# Redesigning a minibinder against an archaeal Cas5 protein

The starting design is a 67-residue minibinder of three helices, with no reliably predicted position on its target, an archaeal CRISPR-associated protein of the Cas5 family. Nothing here is measured: both the structures and the outcomes are computed predictions.

Target sequence: MEVLRATIRAMTASFRYPMFMVGYQPTYRVPPISTVYGLLSAAKGEKVYLQDLQIGYDFVAEGRGLDLERIHIYGDAKKTRPVTFQGTDVINRDFLYNCTLTLYLTDMRFREYLKRPRYNLLLGRQSDLAWVEALDPVTLIEQESVEIQNTIVPFTGDIPGQVVSLPSDFTDEAERRPLRVMPYCIVDSPQTVSPGYLDPERNVGVYLHDFRD

Starting binder: MLDFEQLKYMLSNMTEEERRQFIEFMLEFAVTFYALFGDDENFTEDFYEQLDEVFQKFYKAFEKKNQ

Computed backbone of the complex, before any changes:
């Protein structure tokens, strides 16, 4: 199967999953599917729907930090009086740094969209700027069994990991709204999926998400 | 409709870690579902319907692991 592999970098990233409430905003080590489609929509300049293409990805970061970057929290770099209480409570947020998203797309037209994105690419907040490092056509090899890691897959109970709730099964209407909430598994360490795809250049497994129903 | 006999059976035969993960997910599911659909007119009916679907996914995974 021929796909586009996009190598996307960011200095910082933060991911909000739908279940997090105000007051505490932990970040998971992988983007939710909606964040990836949001990035594709920003590149294309119009909304990309879940059923428009299949996607797979892995995401790695060098580390995690605590976000105290709100300007009003500790002022500017000159150590002036912070304006920490300007209209909001102080919120501690985890973030990831020195990040690489490797994205596999079944629609080769995204090569042009990602080469010249319509809007800034983000991996989280507006300050979490991302850029495209490489765009490569790749032939994925279908296999009965592959190892995946640093990704998210549908929950089946066969894969250990944190299970999260994500929206799925969107309406076919112009304002696509989620119809369902389904369990997904965050895969941090190598785990086997059956079936899957192999990227032979990276020697890594790829799970392709398919929302076409 | 949630099958309480299946739920009781699964909870009774899970490990403590599996039980903790299941309970935490179910609480997360409820919060996520409310955040997405809390203002919908059919919220309660849709919640119980989808809760049953998610439960059946966990129950099938439980059955497969314990065969």

Each round makes one or two replacements in the incumbent, the best design so far. Replaced residues always belong to the binder, and target residues are identified as such.

1. Val31 to Glu in helix 2, with Lys57 to Ile in helix 3, is predicted to be neutral. The binder has no dependable placement before or after, so there are no contacts to interpret. The starting design remains the incumbent.

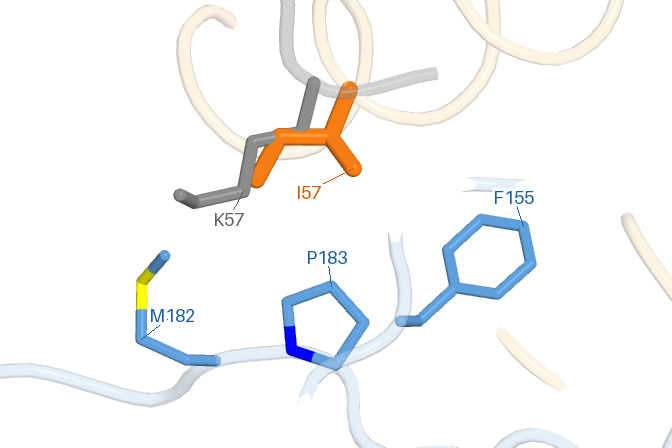
Lys57 to Ile, with the old side chain in gray, the new one in orange, and target Phe155, Met182 and Pro183 in blue. In every panel, a dashed line is a polar contact in that particular model; the text follows the consensus of the predictions, so the two can differ.

2. Asp40 to Leu, in a binder loop, leaves the ranking about level. Trading a carboxylate for a hydrophobic side chain here does not settle the binder on the target, and the replacement is dropped.

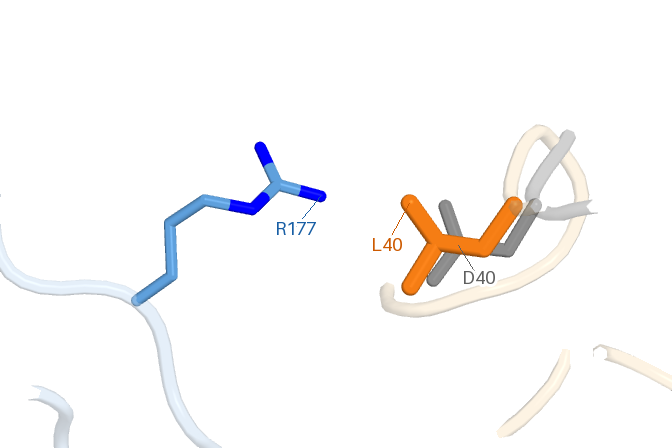
Asp40 to Leu, shown with target Arg177.

3. Phe29 to Lys, in helix 2, is predicted to be deleterious. A flexible, charged side chain takes the place of an aromatic ring, which may cost hydrophobic packing, but neither version docks clearly enough to show it.

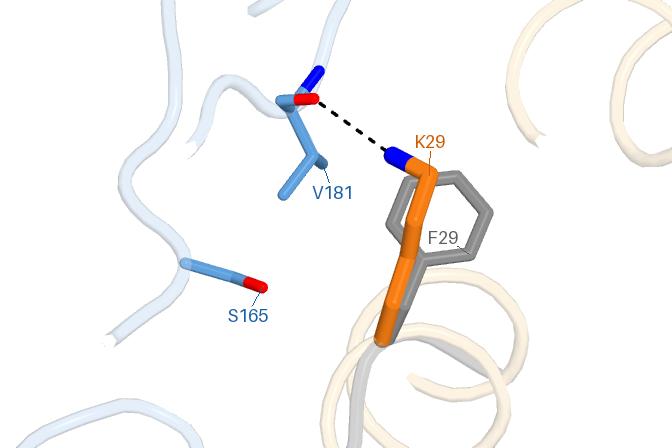
Phe29 to Lys, with target Ser165 and Val181.

4. Phe37 to Pro in helix 2, with Asp40 to Ser in the loop, ranks lower. Proline lacks the amide hydrogen that helical hydrogen bonding uses, so it may disturb the end of the helix. With the placement still uncertain, no contacts support that inference or exclude the serine.

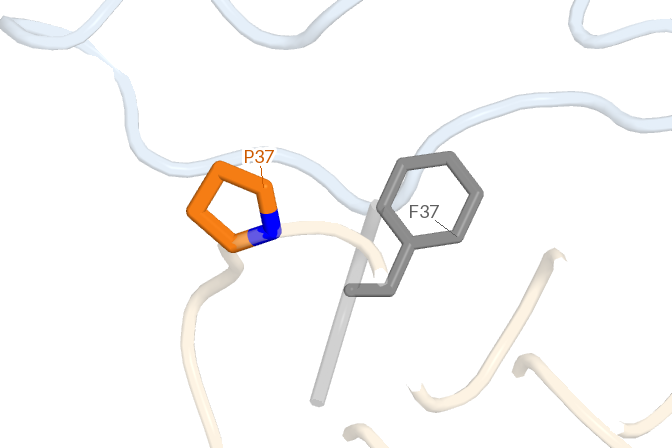
Phe37 to Pro, with the old binder laid onto the new pose and no target residue near enough to draw.

5. With Thr32 to Phe in helix 2 and Ala61 to Lys in helix 3, predicted affinity falls. Both replacements add bulk, but the complex remains poorly defined and offers no explanation. The starting design stays.

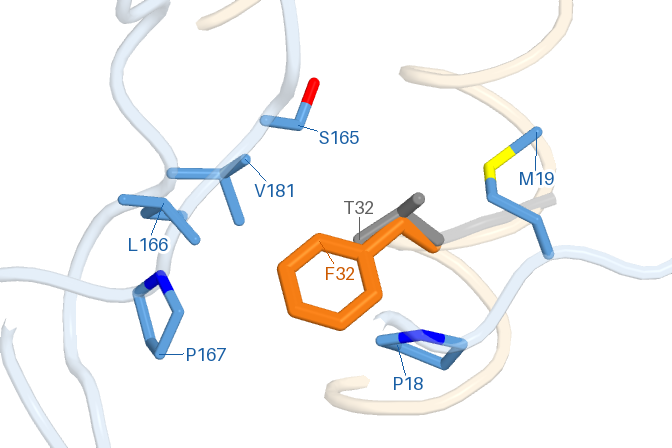
Thr32 to Phe, among target Pro18, Met19, Ser165, Leu166, Pro167 and Val181.

6. Glu28 to Thr in helix 2, with Lys57 to Ile, is predicted to be beneficial, and the pair is carried forward. The binder now takes up a defined position. Thr28 hydrogen-bonds to both the backbone and the side chain of target Ser165, while Ile57 rests against target Met182. Two long, charged side chains have given way to a short hydroxyl-bearing one and a hydrophobe, which plausibly suit these largely nonpolar target strands. Ile57 brings no gain alongside Glu31 in round 1, so either Thr28 is needed or Glu31 masks a benefit.

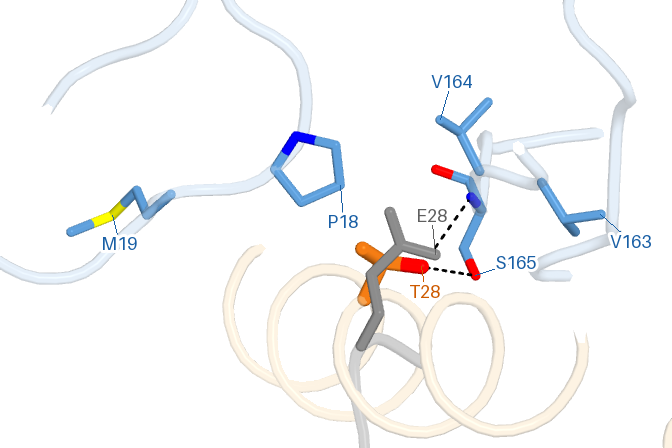
Glu28 to Thr, with target Pro18, Met19 and Val163 through Ser165.

7. Phe29 to Ile with Ile57 to Gln is predicted to be severely damaging. In the incumbent, Phe29 lies against target Val181 and its backbone hydrogen-bonds to target Ser165, while Ile57 covers target Met182. The variant loses its defined position. Shrinking one hydrophobic contact and making another polar probably loosens both helices, though the two effects cannot be separated.

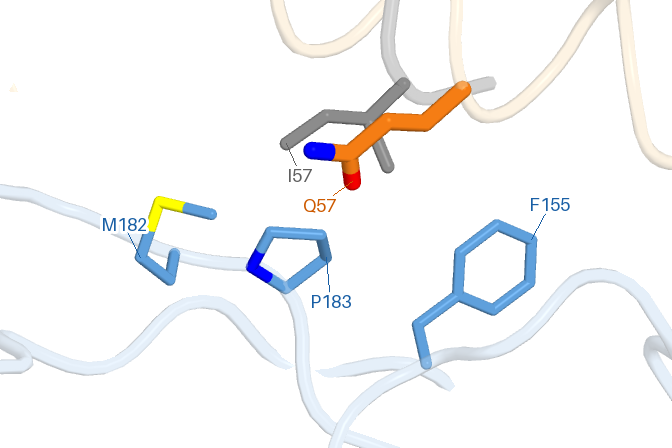
Ile57 to Gln, with target Phe155, Met182 and Pro183.

8. Gln50 to Trp with Phe58 to Met, both in helix 3, is expected to give a much weaker binder. Gln50 hydrogen-bonds to the target backbone at Leu179 and Val181 and leans on target Arg180; Phe58 meets target Phe155 and Pro183. Tryptophan cannot reproduce the amide's paired donor and acceptor, and methionine lacks the flat ring. Either loss could explain why the variant has no clear placement.

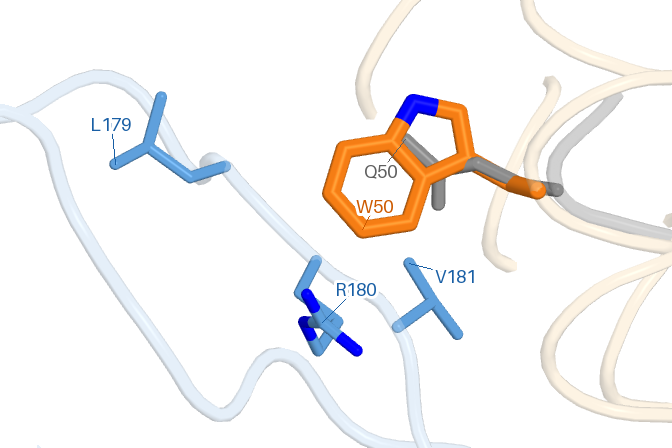
Gln50 to Trp, beside target Leu179, Arg180 and Val181.

9. Lys64 to Arg, in helix 3, is predicted to be tolerated, with no clear gain. The lysine only grazes target Asp158, whereas arginine forms a salt bridge with it and hydrogen-bonds to the backbone of target Thr156. The guanidinium seems well matched to this loop, but added contacts do not guarantee a higher rank, and the incumbent stands.

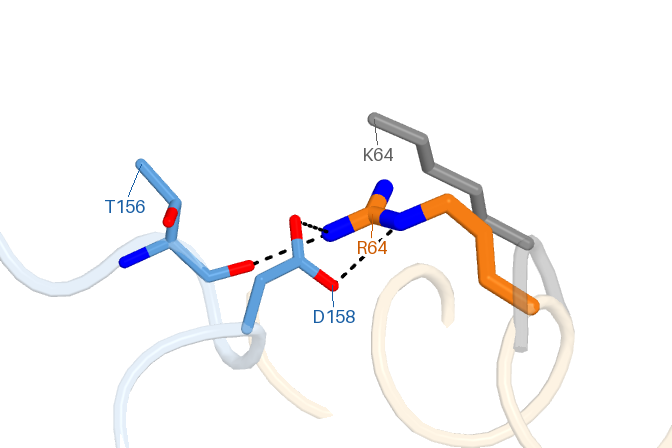
Lys64 to Arg, with target Thr156 and Asp158.

10. Glu24 to Lys in helix 2, with Ile57 to Tyr, ranks lower. Glu24 has only glancing contact with target Gln162 and Val163, while Ile57 sits on target Met182; after the replacements, the docking becomes uncertain. Tyrosine may be too large or polar for that spot, although the charge reversal could also be responsible.

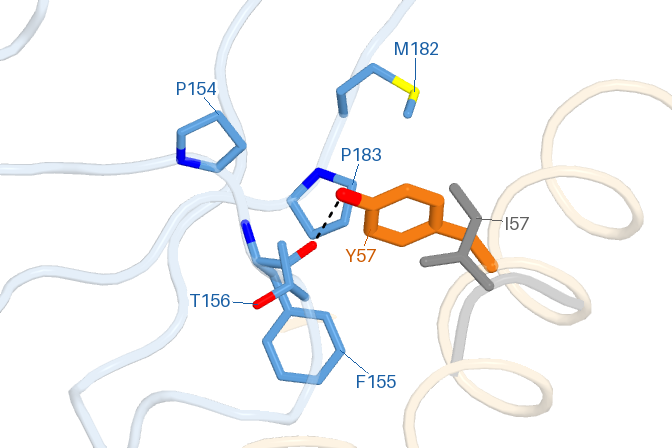
Ile57 to Tyr, with target Pro154 through Thr156, Met182 and Pro183.

11. Predicted affinity holds about steady with Glu24 to Ser and Glu63 to Leu. Ser24 gains a hydrogen bond to the backbone of target Val163, and Ile57 picks up target Phe155. Position 63, in helix 3, makes no lasting target contact with either side chain. Glutamate thus appears dispensable at 24, but neither replacement is kept.

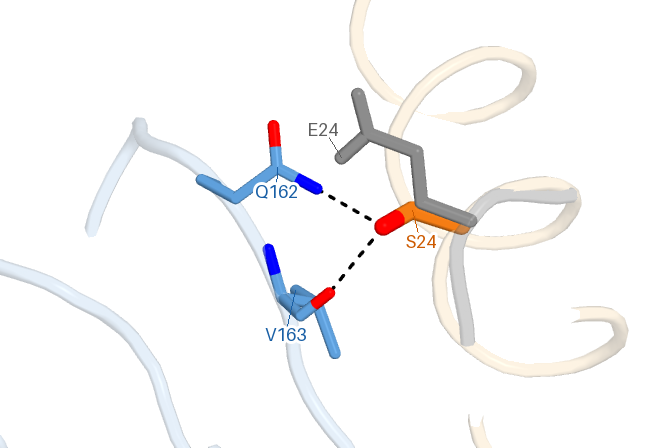
Glu24 to Ser, beside target Gln162 and Val163.

12. Gln21 to Asn in helix 2, with Ala61 to Ile, is predicted to be deleterious. Gln21 hydrogen-bonds to the backbone of target Gly161 and lies against target Val163, while Ala61 just brushes the target loop from Phe155 to Gly157. The variant cannot be placed reliably. Asparagine may fall short of the backbone, or isoleucine may crowd the loop.

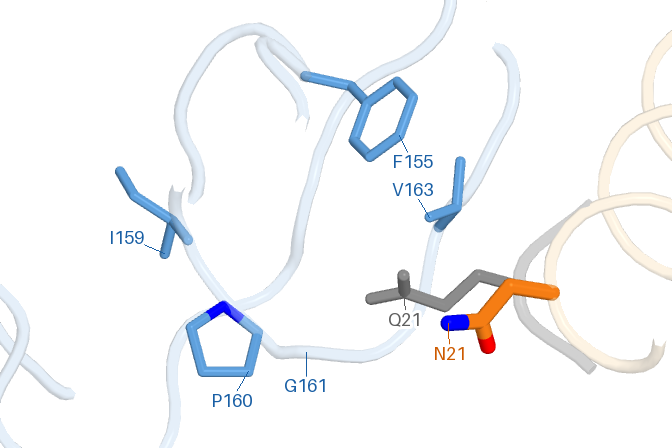
Gln21 to Asn, with target Phe155, Ile159 through Gly161, and Val163.

13. Val31 to Glu with Phe37 to Tyr is expected to make a weaker binder. In the incumbent, Val31 contacts target Met19, and Phe37 contacts target Pro178 and Leu179. Both replacements bring polar groups to nonpolar partners, and the defined binding position is lost. The cost of stripping water from a carboxylate or hydroxyl is a plausible reason.

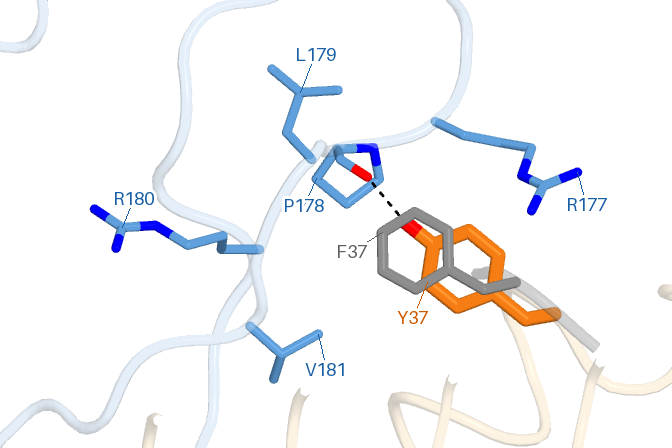
Phe37 to Tyr, alongside target Arg177 through Val181.

14. Phe29 to Met, on its own, ranks lower. Methionine only skims target Ser165 and Val181, where phenylalanine makes firm contact. Elsewhere, Val31 loses target Met19 and Leu36 loses target Pro167, although Phe25 gains target Val164 and Ala61 gains target Phe155. The ring seems to help seat helix 2, which also fits the poorer results with lysine and, in a pair, isoleucine.

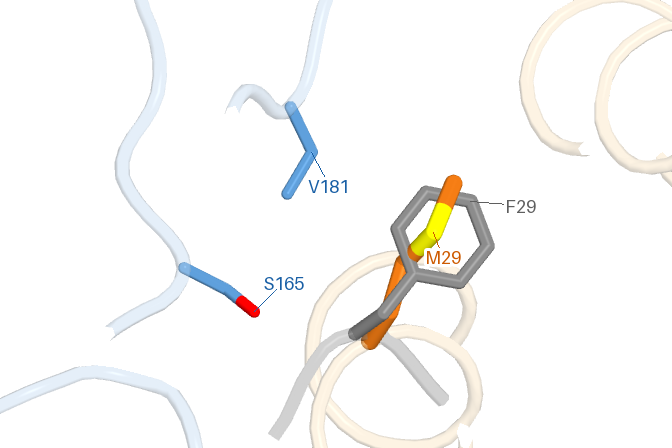
Phe29 to Met, with target Ser165 and Val181.

15. Ser12 to Glu in helix 1, with Lys64 to Arg, is predicted to be advantageous, and both join the incumbent. Arg64 again turns a marginal contact into a salt bridge with target Asp158 and a hydrogen bond to the backbone of target Thr156. Glu24 now packs against target Gln162, and Thr28 against target Val164. Since Arg64 alone is neutral in round 9, Glu12 appears to matter, by itself or in combination. Yet position 12 has no persistent target contact before or after, so its contacts do not explain how.

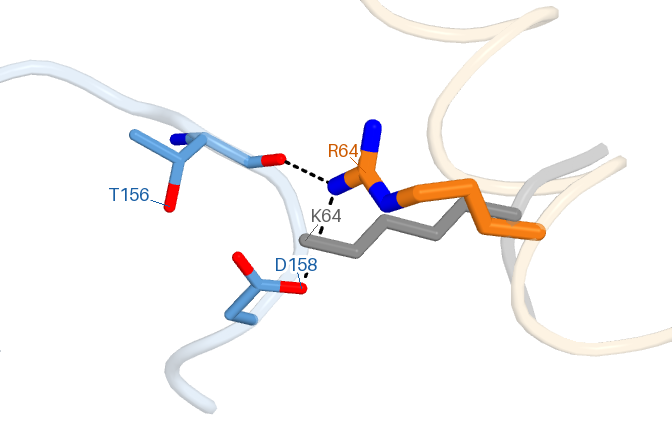
Lys64 to Arg, next to target Thr156 and Asp158.

16. With Phe25 to Met, in helix 2, predicted affinity rises, and the replacement is kept. Phe25 offers only a hydrogen bond from its backbone to target Ser165; Met25 retains it and also nestles against target Val163 and Pro183. The flexible chain probably fits where the rigid ring cannot. Ile57 gains target Pro183 as Phe58 loses it, and Lys65 reaches target Gly157. Target Ser165 gives up its hydrogen bond with the Phe29 backbone and its packing with Thr32.

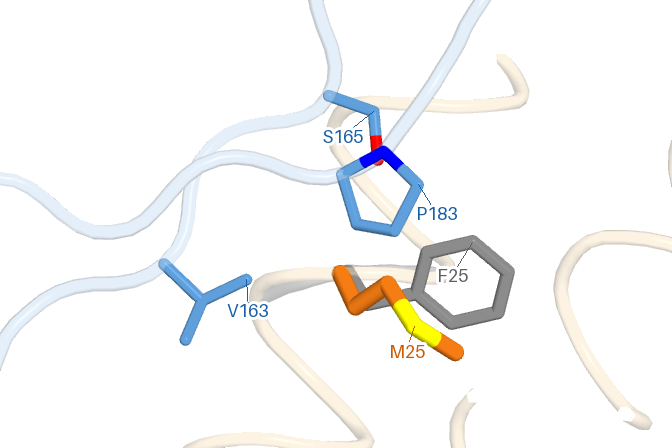
Phe25 to Met, with target Val163, Ser165 and Pro183.

The best design overall comes from round 16 and carries Ser12 to Glu, Phe25 to Met, Glu28 to Thr, Lys57 to Ile and Lys64 to Arg. It ranks far higher than the start, with a confidently predicted interface formed by helices 2 and 3.

Final binder: MLDFEQLKYMLENMTEEERRQFIEMMLTFAVTFYALFGDDENFTEDFYEQLDEVFQIFYKAFERKNQ

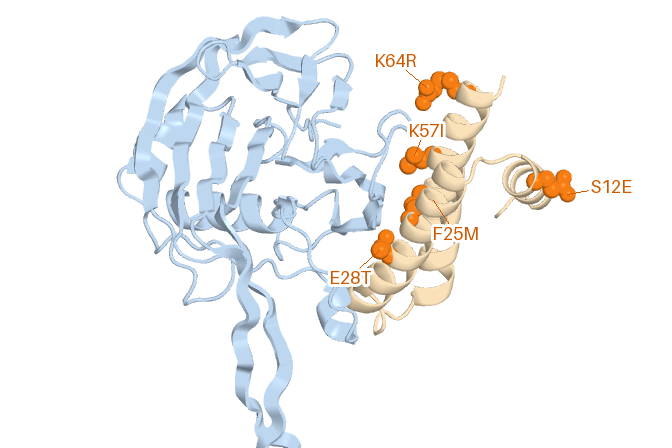
The final complex, with the target in pale blue, the binder in pale orange, and side chains that differ from the start as orange spheres.

The predictions favor a hydrophobic face laid across the target strands Val163 to Pro167 and Leu179 to Pro183. Single replacements give the clearest evidence: flexible methionine at binder position 25, against target Val163 and Pro183, and aromatic phenylalanine at 29, against target Val181. The same phenylalanine-to-methionine swap has opposite outcomes one helical turn apart, so shape seems to count as well as hydrophobicity. Paired replacements suggest keeping nonpolar Val31, Phe37, Ile57 and Phe58, which meet target Met19, Leu179, Met182 and Phe155 respectively. Binder Thr32, Phe33, Leu36 and Val54 complete the modelled patch.

Around that patch, the predictions favor polar side chains that reach the target's backbone: glutamine at binder positions 21 and 50, threonine at 28 and, in company with Glu12, arginine at 64. Salt bridges join Arg64 to target Asp158 and Glu53 to target Arg180. The predictions disfavor losing the ring at 29. Less certainly, because those replacements come in pairs, they also disfavor polar groups at 31, 37 or 57, proline at 37, extra bulk at 32 or 61, and giving up either of those glutamines.